A minibinder against holo-[acyl-carrier-protein] synthase

The binder covered a mostly helical surface of holo-[acyl-carrier-protein] synthase from Bacillota, where a hydrophobic patch of tryptophan, phenylalanine and alanine lay among charged side chains, many of them arginines. All structures and outcomes described here were computed rather than measured.

Target sequence: MVCGIDIVEVCRIAAWIETRERALGRFFTAQELAYSARHVKTRAATLAGIFAAKEAFYKALGTGFRQGKWTDAEVAHTDLGAPYFIFHGLYVSLVSQYAEPPALSISHDGAYAIAQVVWNVPSVK

Starting binder, 65 residues: GRTFEFAGKTYTARELADELVDRAEAFEEFLKENIGDPQEVERIADAAMLAALNLVYEIKKLDAQ

Computed backbone of the complex, before any changes:
């Protein structure tokens, strides 16, 4: 079993949006950006959680793999708002080798977003 | 706010933030001319933009002091 955790300041994402919103397409899919726009007052917090989720996933992978694009680990939400990953590109074949996909949890506290990824795969440590 | 010195010029925080991101965007064109692998270009360009955006946040914190 491997895991990753990350914390992202909401104000950092707010600063990115204010400075150059179009640059966010390098890190977020169109679907992720659209989801964040549903909640205008919390858009920066929503994107901070999504970014933390991507960071937590990359930490769980470790340094041994060539990483795909930031948009290849997409965060989606169920009808009840529970987050989960949709994988694209390089990560599709990587994740499909295992019986279970990575599990994702995102929490927010005003100033911060925290994401944790747990993946039931062999650890090579 | 305060002013910042960068590359022989003086900037406000807002001006410097824009300049850093502009330079990160221009850097991608340089990479395309010097690196043949499009996936490697994208990876390096995205890392440069992320670094620029993180500096933007640090500049905005300093400006608020």
């Amino acid at each position: 079993m491997v895991c990753g955790i990350d914390i992202v300041e909401v104000c950092r994402i707010a600063a990115w949006i204010e400075t150059r919103e179009r640059a966010l397409g390098r890190f977020f899919t169109a679907q992720e950006l659209a989801y964040s726009a549903r909640h205008v007052k919390t858009r920066a917090a929503t994107l901070a959680g999504i970014f933390a989720a991507k960071e937590a996933f990359y930490k769980a992978l470790g340094t041994g793999f060539r990483q795909g694009k930031w948009t290849d680990a997409e965060v989606a939400h169920t009808d009840l708002g529970a987050p989960y990953f949709i994988f694209h590109g390089l990560y599709v074949s990587l994740v499909s080798q295992y019986a279970e996909p990575p599990a994702l949890s995102i929490s927010h506290d005003g100033a911060y977003a925290i994401a944790q990824v747990v993946w039931n795969v062999p650890s090579v440590k | 706010g305060r002013t910042f010195e960068f590359a022989g010029k003086t900037y406000t925080a807002r001006e410097l933030a824009d300049e850093l991101v502009d330079r990160a965007e221009a850097f991608e064109e340089f990479l395309k001319e010097n690196i043949g692998d499009p996936q490697e270009v994208e990876r390096i360009a995205d890392a440069a933009m992320l670094a620029a955006l993180n500096l933007v946040y640090e500049i905005k914190k300093l400006d608020a002091q």

Two binder helices formed the starting interface. On the first, Asp18, Asp22, Glu25 and Glu28 met the target's Arg20, Arg22 and Arg26. On the second, Met49, Leu50 and Leu53 covered the target's Trp16, Ala23 and Phe27. Each round altered the parent sequence, meaning the best design up to that point.

Round 1 introduced Ala51Glu on the second helix, where the alanine had no consistent contact with the target. The substitution was predicted to be beneficial and entered the parent sequence. The glutamate found no lasting partner either, so the contacts did not explain the gain. Long-range attraction to the arginine-rich surface was one possibility.

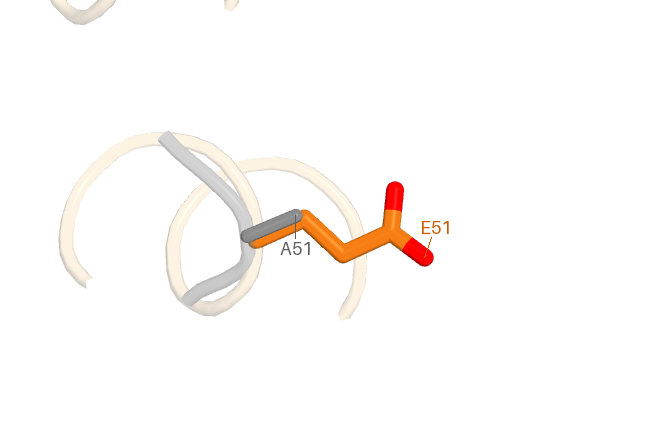
Ala51Glu, with the old side chain in gray and the new one in orange; target residues, blue in close-ups, are too distant to be drawn here. Only one of the repeated predictions is pictured each time, with dashes for its possible hydrogen bonds; some don't hold up in repeat predictions, and the text doesn't count them.

Round 2 tested Glu5Thr/Lys60Leu. Glu5, on the binder's first strand, had no regular target partner, while Lys60 lay against the target's Ala15 and formed a salt bridge with its Glu18. The variant scored far below the parent sequence. Leu60 still met Ala15 but could not pair with Glu18, and binder Asp18 lost its bridge to target Arg20. The missing ion pairs were a likely cause, although the two substitutions could not be judged separately.

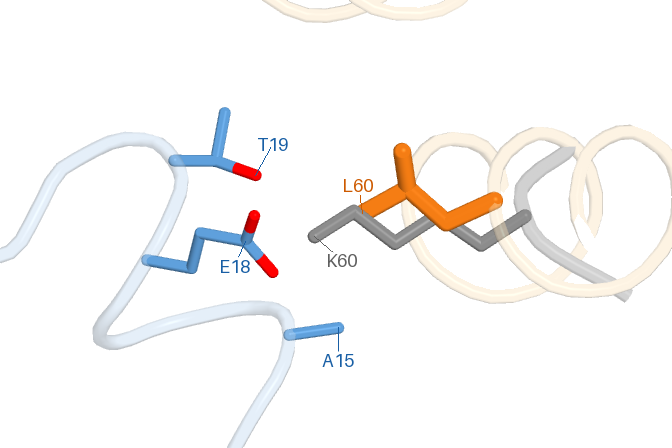
Lys60Leu beside the target's Ala15, Glu18 and Thr19.

In round 3, Leu53Met replaced a leucine that rested on the target's Trp16 and Phe27 and made a backbone hydrogen bond with Trp16. It underperformed severely in silico. No reliable binding arrangement emerged, so new contacts could not be assigned. Methionine was also hydrophobic, which suggested that leucine's compact, branched shape mattered against these rings.

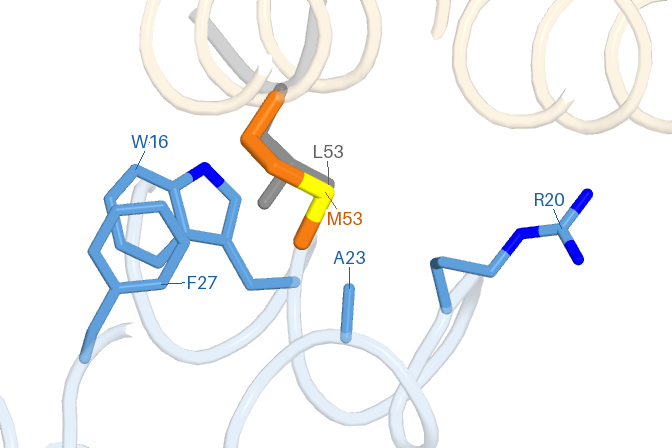
Leu53Met among the target's Trp16, Arg20, Ala23 and Phe27.

Round 4 made Glu42Tyr, exchanging a glutamate that lay along the target's Lys69 and paired with its charge. The change was expected to hurt considerably. Tyrosine kept the packing but lost the salt bridge, and binder Asp46 shifted its packing from the target's Arg26 to Trp70. An aromatic ring was apparently a poor replacement for a negative charge beside this lysine.

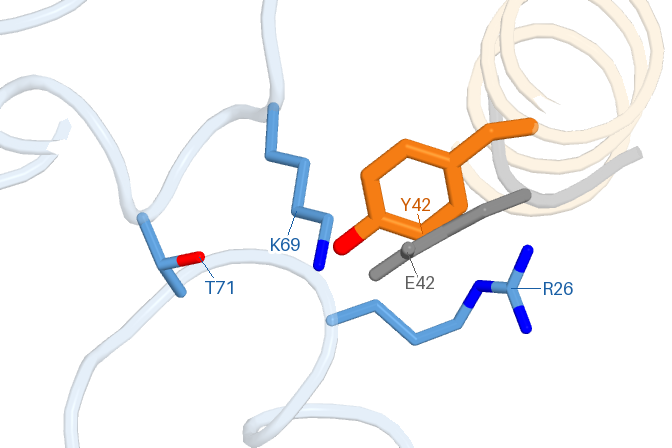
Glu42Tyr with the target's Arg26, Lys69 and Thr71.

Round 5 placed two aromatic residues on the second helix with Met49Tyr/Leu53Phe. Met49 had covered the target's Ala23, Arg26 and Phe27, and Leu53 its Trp16 and Phe27. The pair scored below the parent sequence. Tyr49 retained the methionine's partners, whereas Phe53 stayed on Trp16 but traded Phe27 for Arg20 and Ala23 and lost the backbone hydrogen bond. The bridge from binder Glu42 to target Lys69 also disappeared. The larger rings may have shifted the helix, though neither could be blamed alone.

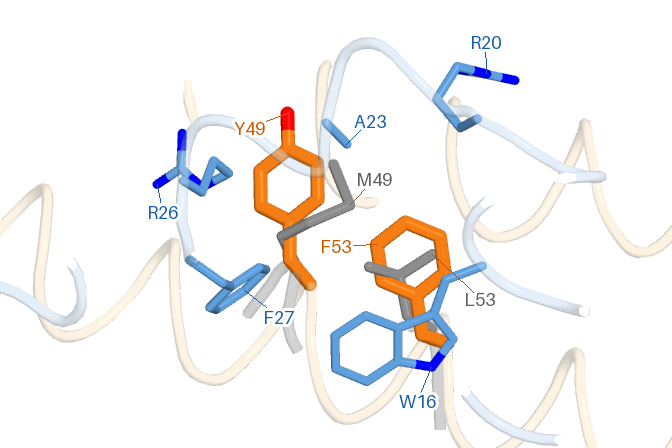
Met49Tyr/Leu53Phe against the target's Trp16, Arg20, Ala23, Arg26 and Phe27.

Glu42Tyr/Lys60His, in round 6, changed the binder residues that formed salt bridges with the target's Lys69 and Glu18, respectively. It was predicted to be strongly deleterious, and the binder could not be placed with confidence. Tyr42 had already been costly alone, so the contribution of the shorter, mostly uncharged histidine remained uncertain.

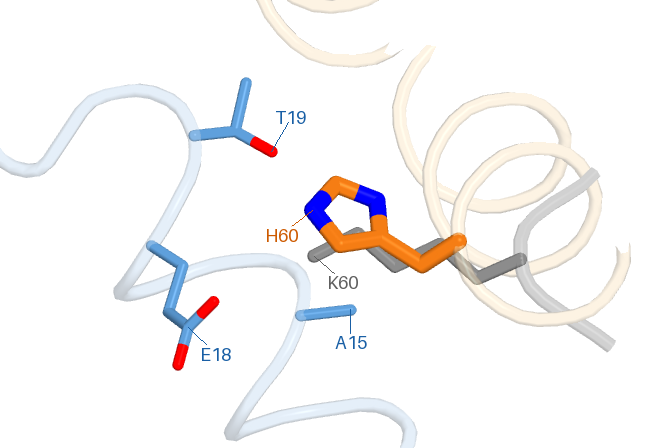
Lys60His near the target's Ala15, Glu18 and Thr19.

Round 7 examined Met49Asp, at the methionine lying over the target's Ala23, Arg26 and Phe27. The variant scored far below the parent sequence and gave no dependable model of the complex. Despite the nearby arginine, a short carboxylate was probably unable to replace the nonpolar packing and costly to withdraw from water.

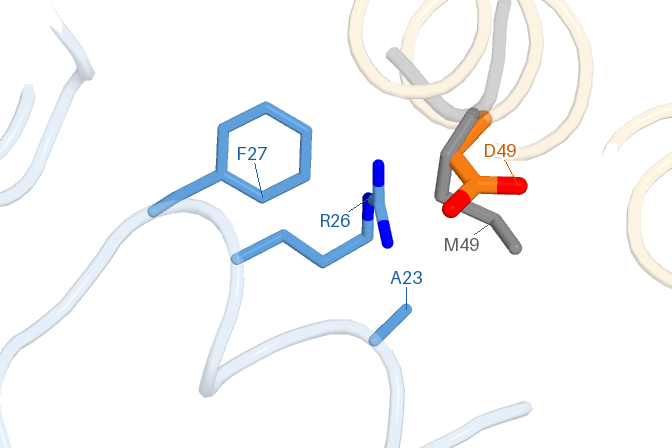
Met49Asp facing the target's Ala23, Arg26 and Phe27.

In round 8, Glu25Lys reversed the charge of a first-helix residue that paired with the target's Arg20 and Arg22. It underperformed by a wide margin in silico, and the binder's position became uncertain. The simplest reading was that attraction to the arginines had turned into repulsion.

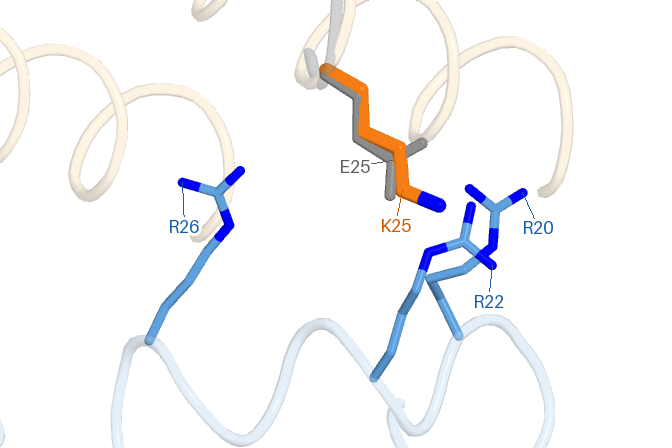
Glu25Lys, with the variant laid onto the earlier design's pose, beside the target's Arg20, Arg22 and Arg26.

Round 9 brought Asn54Asp to a residue that only grazed the target's Arg12 and Trp16. The variant outperformed the parent sequence in silico and replaced it. Asp54 formed a salt bridge with Arg12, and binder Tyr57 gained contact with target Ala15, although Leu53 lost its backbone hydrogen bond to Trp16. The gain probably came from adding a complementary charge with almost no change in shape.

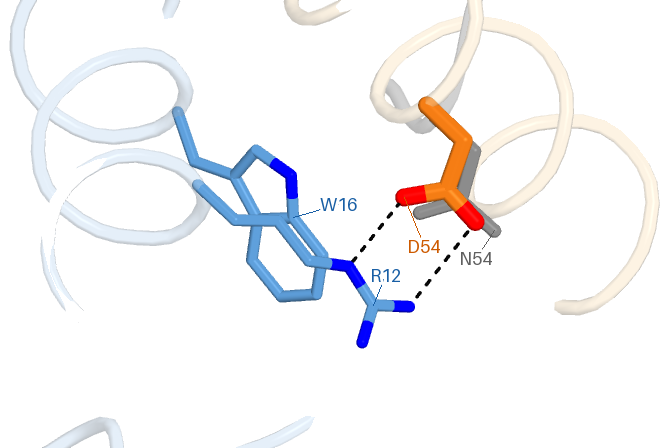
Asn54Asp next to the target's Arg12 and Trp16.

Round 10 tested Lys60Leu alone, with the lysine still touching the target's Ala15 and paired with its Glu18. The substitution was predicted to be deleterious. As in round 2, leucine kept only the Ala15 contact, and the bridge from binder Asp18 to target Arg20 was lost. This pointed to a local need for positive charge, even though much of the target surface suited acidic partners.

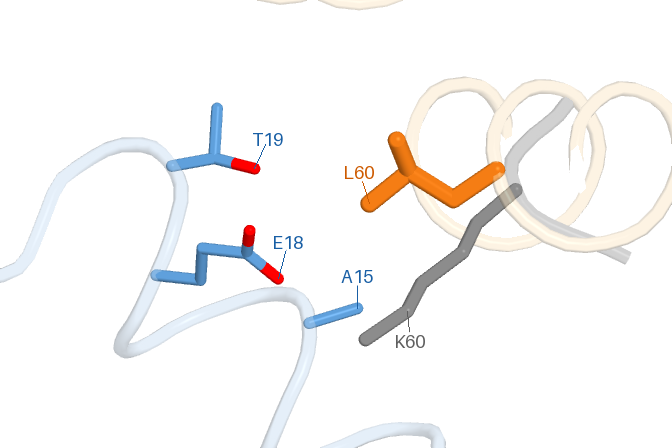
Lys60Leu with the target's Ala15, Glu18 and Thr19.

In round 11, Asp18Gln replaced a binder aspartate that formed a salt bridge with the target's Arg20. It was predicted to be neutral and was not retained. Gln18 hydrogen-bonded to Arg20 and to the backbone of target Thr19, and binder Val21 also came against Thr19. These contacts seemed roughly to offset the lost ion pair.

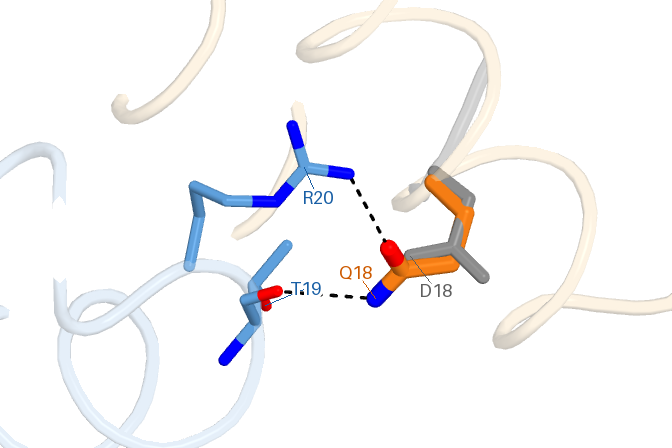
Asp18Gln beside the target's Thr19 and Arg20.

Round 12 tested Asp18Gln/Val56Ala, changing the same partner of Arg20 together with a valine that rested against the target's Thr19. The combination scored above the parent sequence, and both substitutions were carried forward. Gln18 repeated its hydrogen bonds, while Ala56 scarcely reached Thr19. The binder's Val21 and Leu53 now both met that threonine, and Asp54 gained a hydrogen bond to target Trp16. Since Asp18Gln alone had been neutral, Val56Ala appeared to supply the gain, at least alongside Gln18, perhaps by letting the helix settle closer.

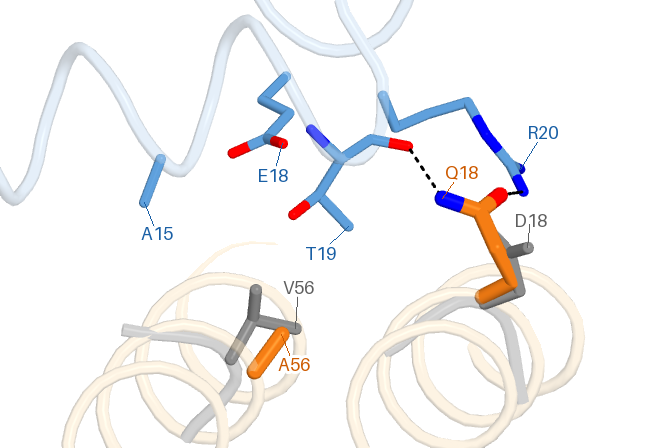
Asp18Gln/Val56Ala with the target's Ala15, Glu18, Thr19 and Arg20.

Arg43Asp/Ala56Gln followed in round 13, at binder residues that lightly brushed the target's Arg66 and Thr19, respectively. The pair was expected to hurt substantially. Asp43 made only glancing contact with the target's Gln67 and Gly68. Gln56 packed against Thr19 and hydrogen-bonded to it, but the binder's Val21 left Thr19, Gln18 lost its bond to target Arg20, and Asp46 lost its packing against target Arg26. A longer residue at position 56 may have displaced its neighbours, though an effect of Asp43 could not be excluded.

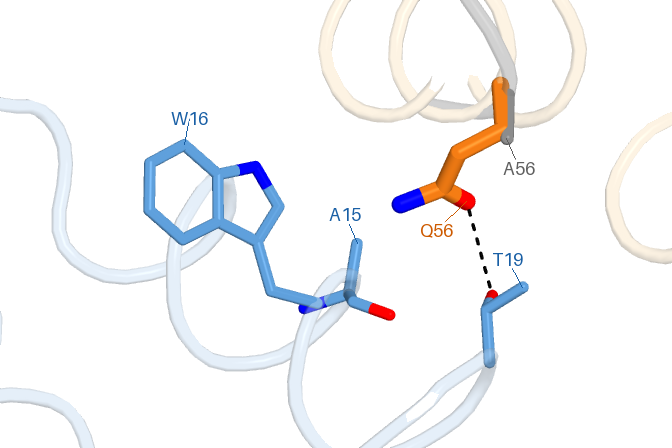
Ala56Gln near the target's Ala15, Trp16 and Thr19.

Round 14 enlarged two side chains with Val21Phe/Asp54Glu. Val21 had lain against the target's Thr19 and Arg20, while Asp54 had paired with its Arg12 and hydrogen-bonded to its Trp16. The variant underperformed in silico. Phe21 kept the same partners and Glu54 kept the salt bridge, but the bond to Trp16 was gone, as was the contact of binder Leu53 with Thr19. The shorter acid may have been better suited to reaching both partners, although the bulk of Phe21 could also have been responsible.

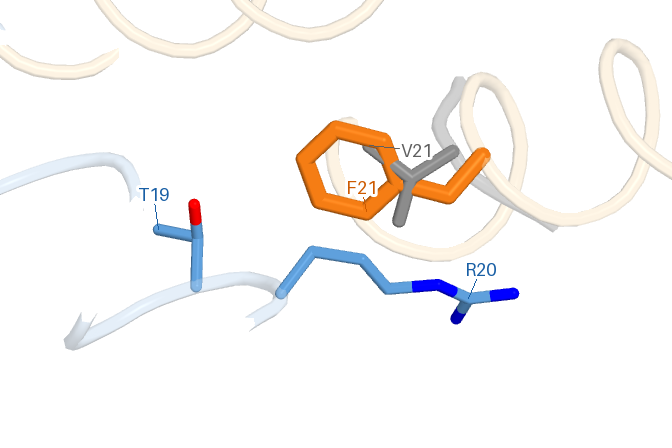
Val21Phe against the target's Thr19 and Arg20.

In round 15, Glu51Ala/Lys60Leu replaced a glutamate with no persistent target contact and a lysine that now paired with the target's Glu18 and hydrogen-bonded to its Thr19. The variant scored far below the parent sequence. Leu60 hardly touched the target's Ala15 and Thr19, and a new bridge from binder Arg14 to Glu18 did not make up the difference. Rounds 1 and 10 suggested that both substitutions contributed.

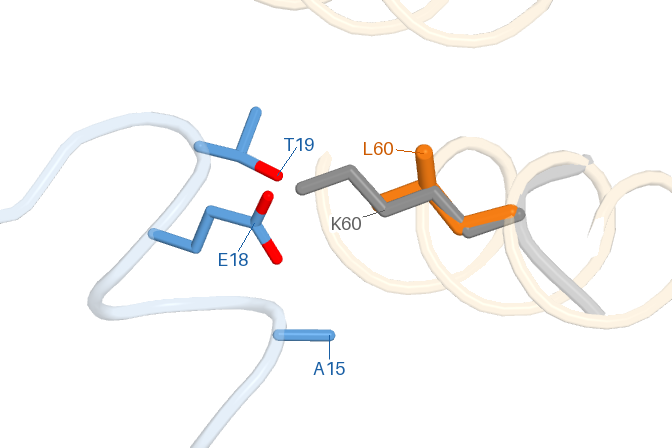
Lys60Leu alongside the target's Ala15, Glu18 and Thr19.

Round 16 tried Ala47Leu, at a second-helix position without a stable target contact. It was predicted to be deleterious. Leucine gained no consistent partner, and the contacts left the decline unexplained.

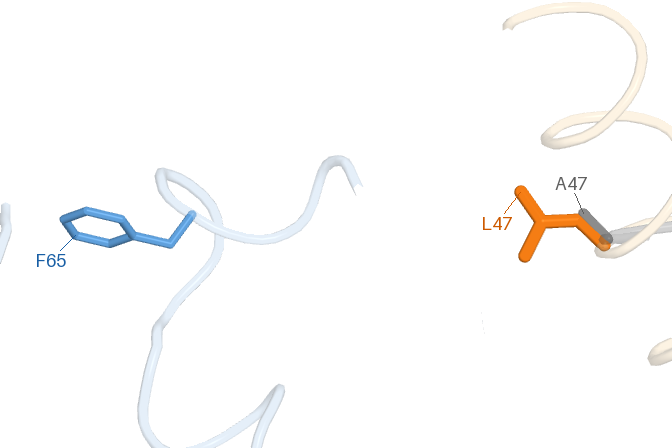
Ala47Leu with the target's Phe65.

The best design was therefore the one from round 12, carrying Asp18Gln/Ala51Glu/Asn54Asp/Val56Ala. It scored far above the starting binder, and its interface was predicted with confidence.

Final binder sequence: GRTFEFAGKTYTARELAQELVDRAEAFEEFLKENIGDPQEVERIADAAMLEALDLAYEIKKLDAQ

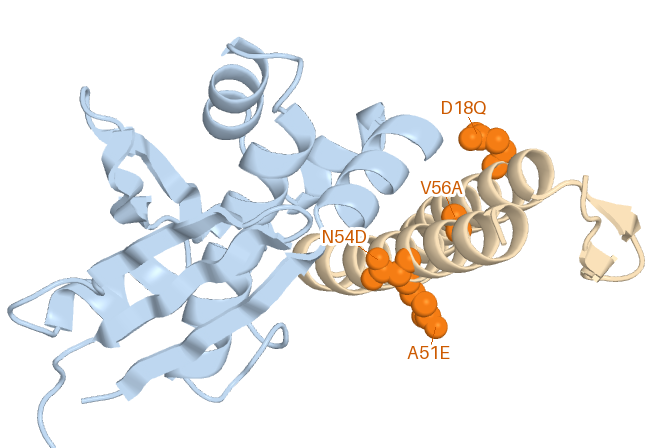
The whole final complex, with the target in pale blue, the binder in pale orange and the side chains that differ from the start as orange spheres.

At the centre of the interface, the predictions favored aliphatic side chains, with the binder's Met49, Leu50 and Leu53 covering the target's Trp16, Ala23 and Phe27. Around them they favored locally matched charges: binder Glu25 for the target's Arg20 and Arg22, Glu42 for its Lys69, Asp54 for its Arg12 and Lys60 for its Glu18. Position 18 accepted aspartate or glutamine, position 56 did best with alanine alongside Gln18, and glutamate was preferred to alanine at position 51 without any direct partner. The binder's Asp22, Glu28 and Asp46 also paired with target arginines, and its Tyr57 lay across the target's Glu9, Cys11, Arg12 and Ala15, but these, like Leu50, were never varied.

The predictions disfavored an acid at position 49, methionine at 53, aromatic rings at both together, a positive charge at 25, and loss of the charges at 42 or 60. Added bulk also fared poorly at position 47 and, in combined substitutions, at 21, 54 and 56. The preferred binder had a close-fitting nonpolar centre, little bulk facing the target's Thr19, and a border of complementary charges.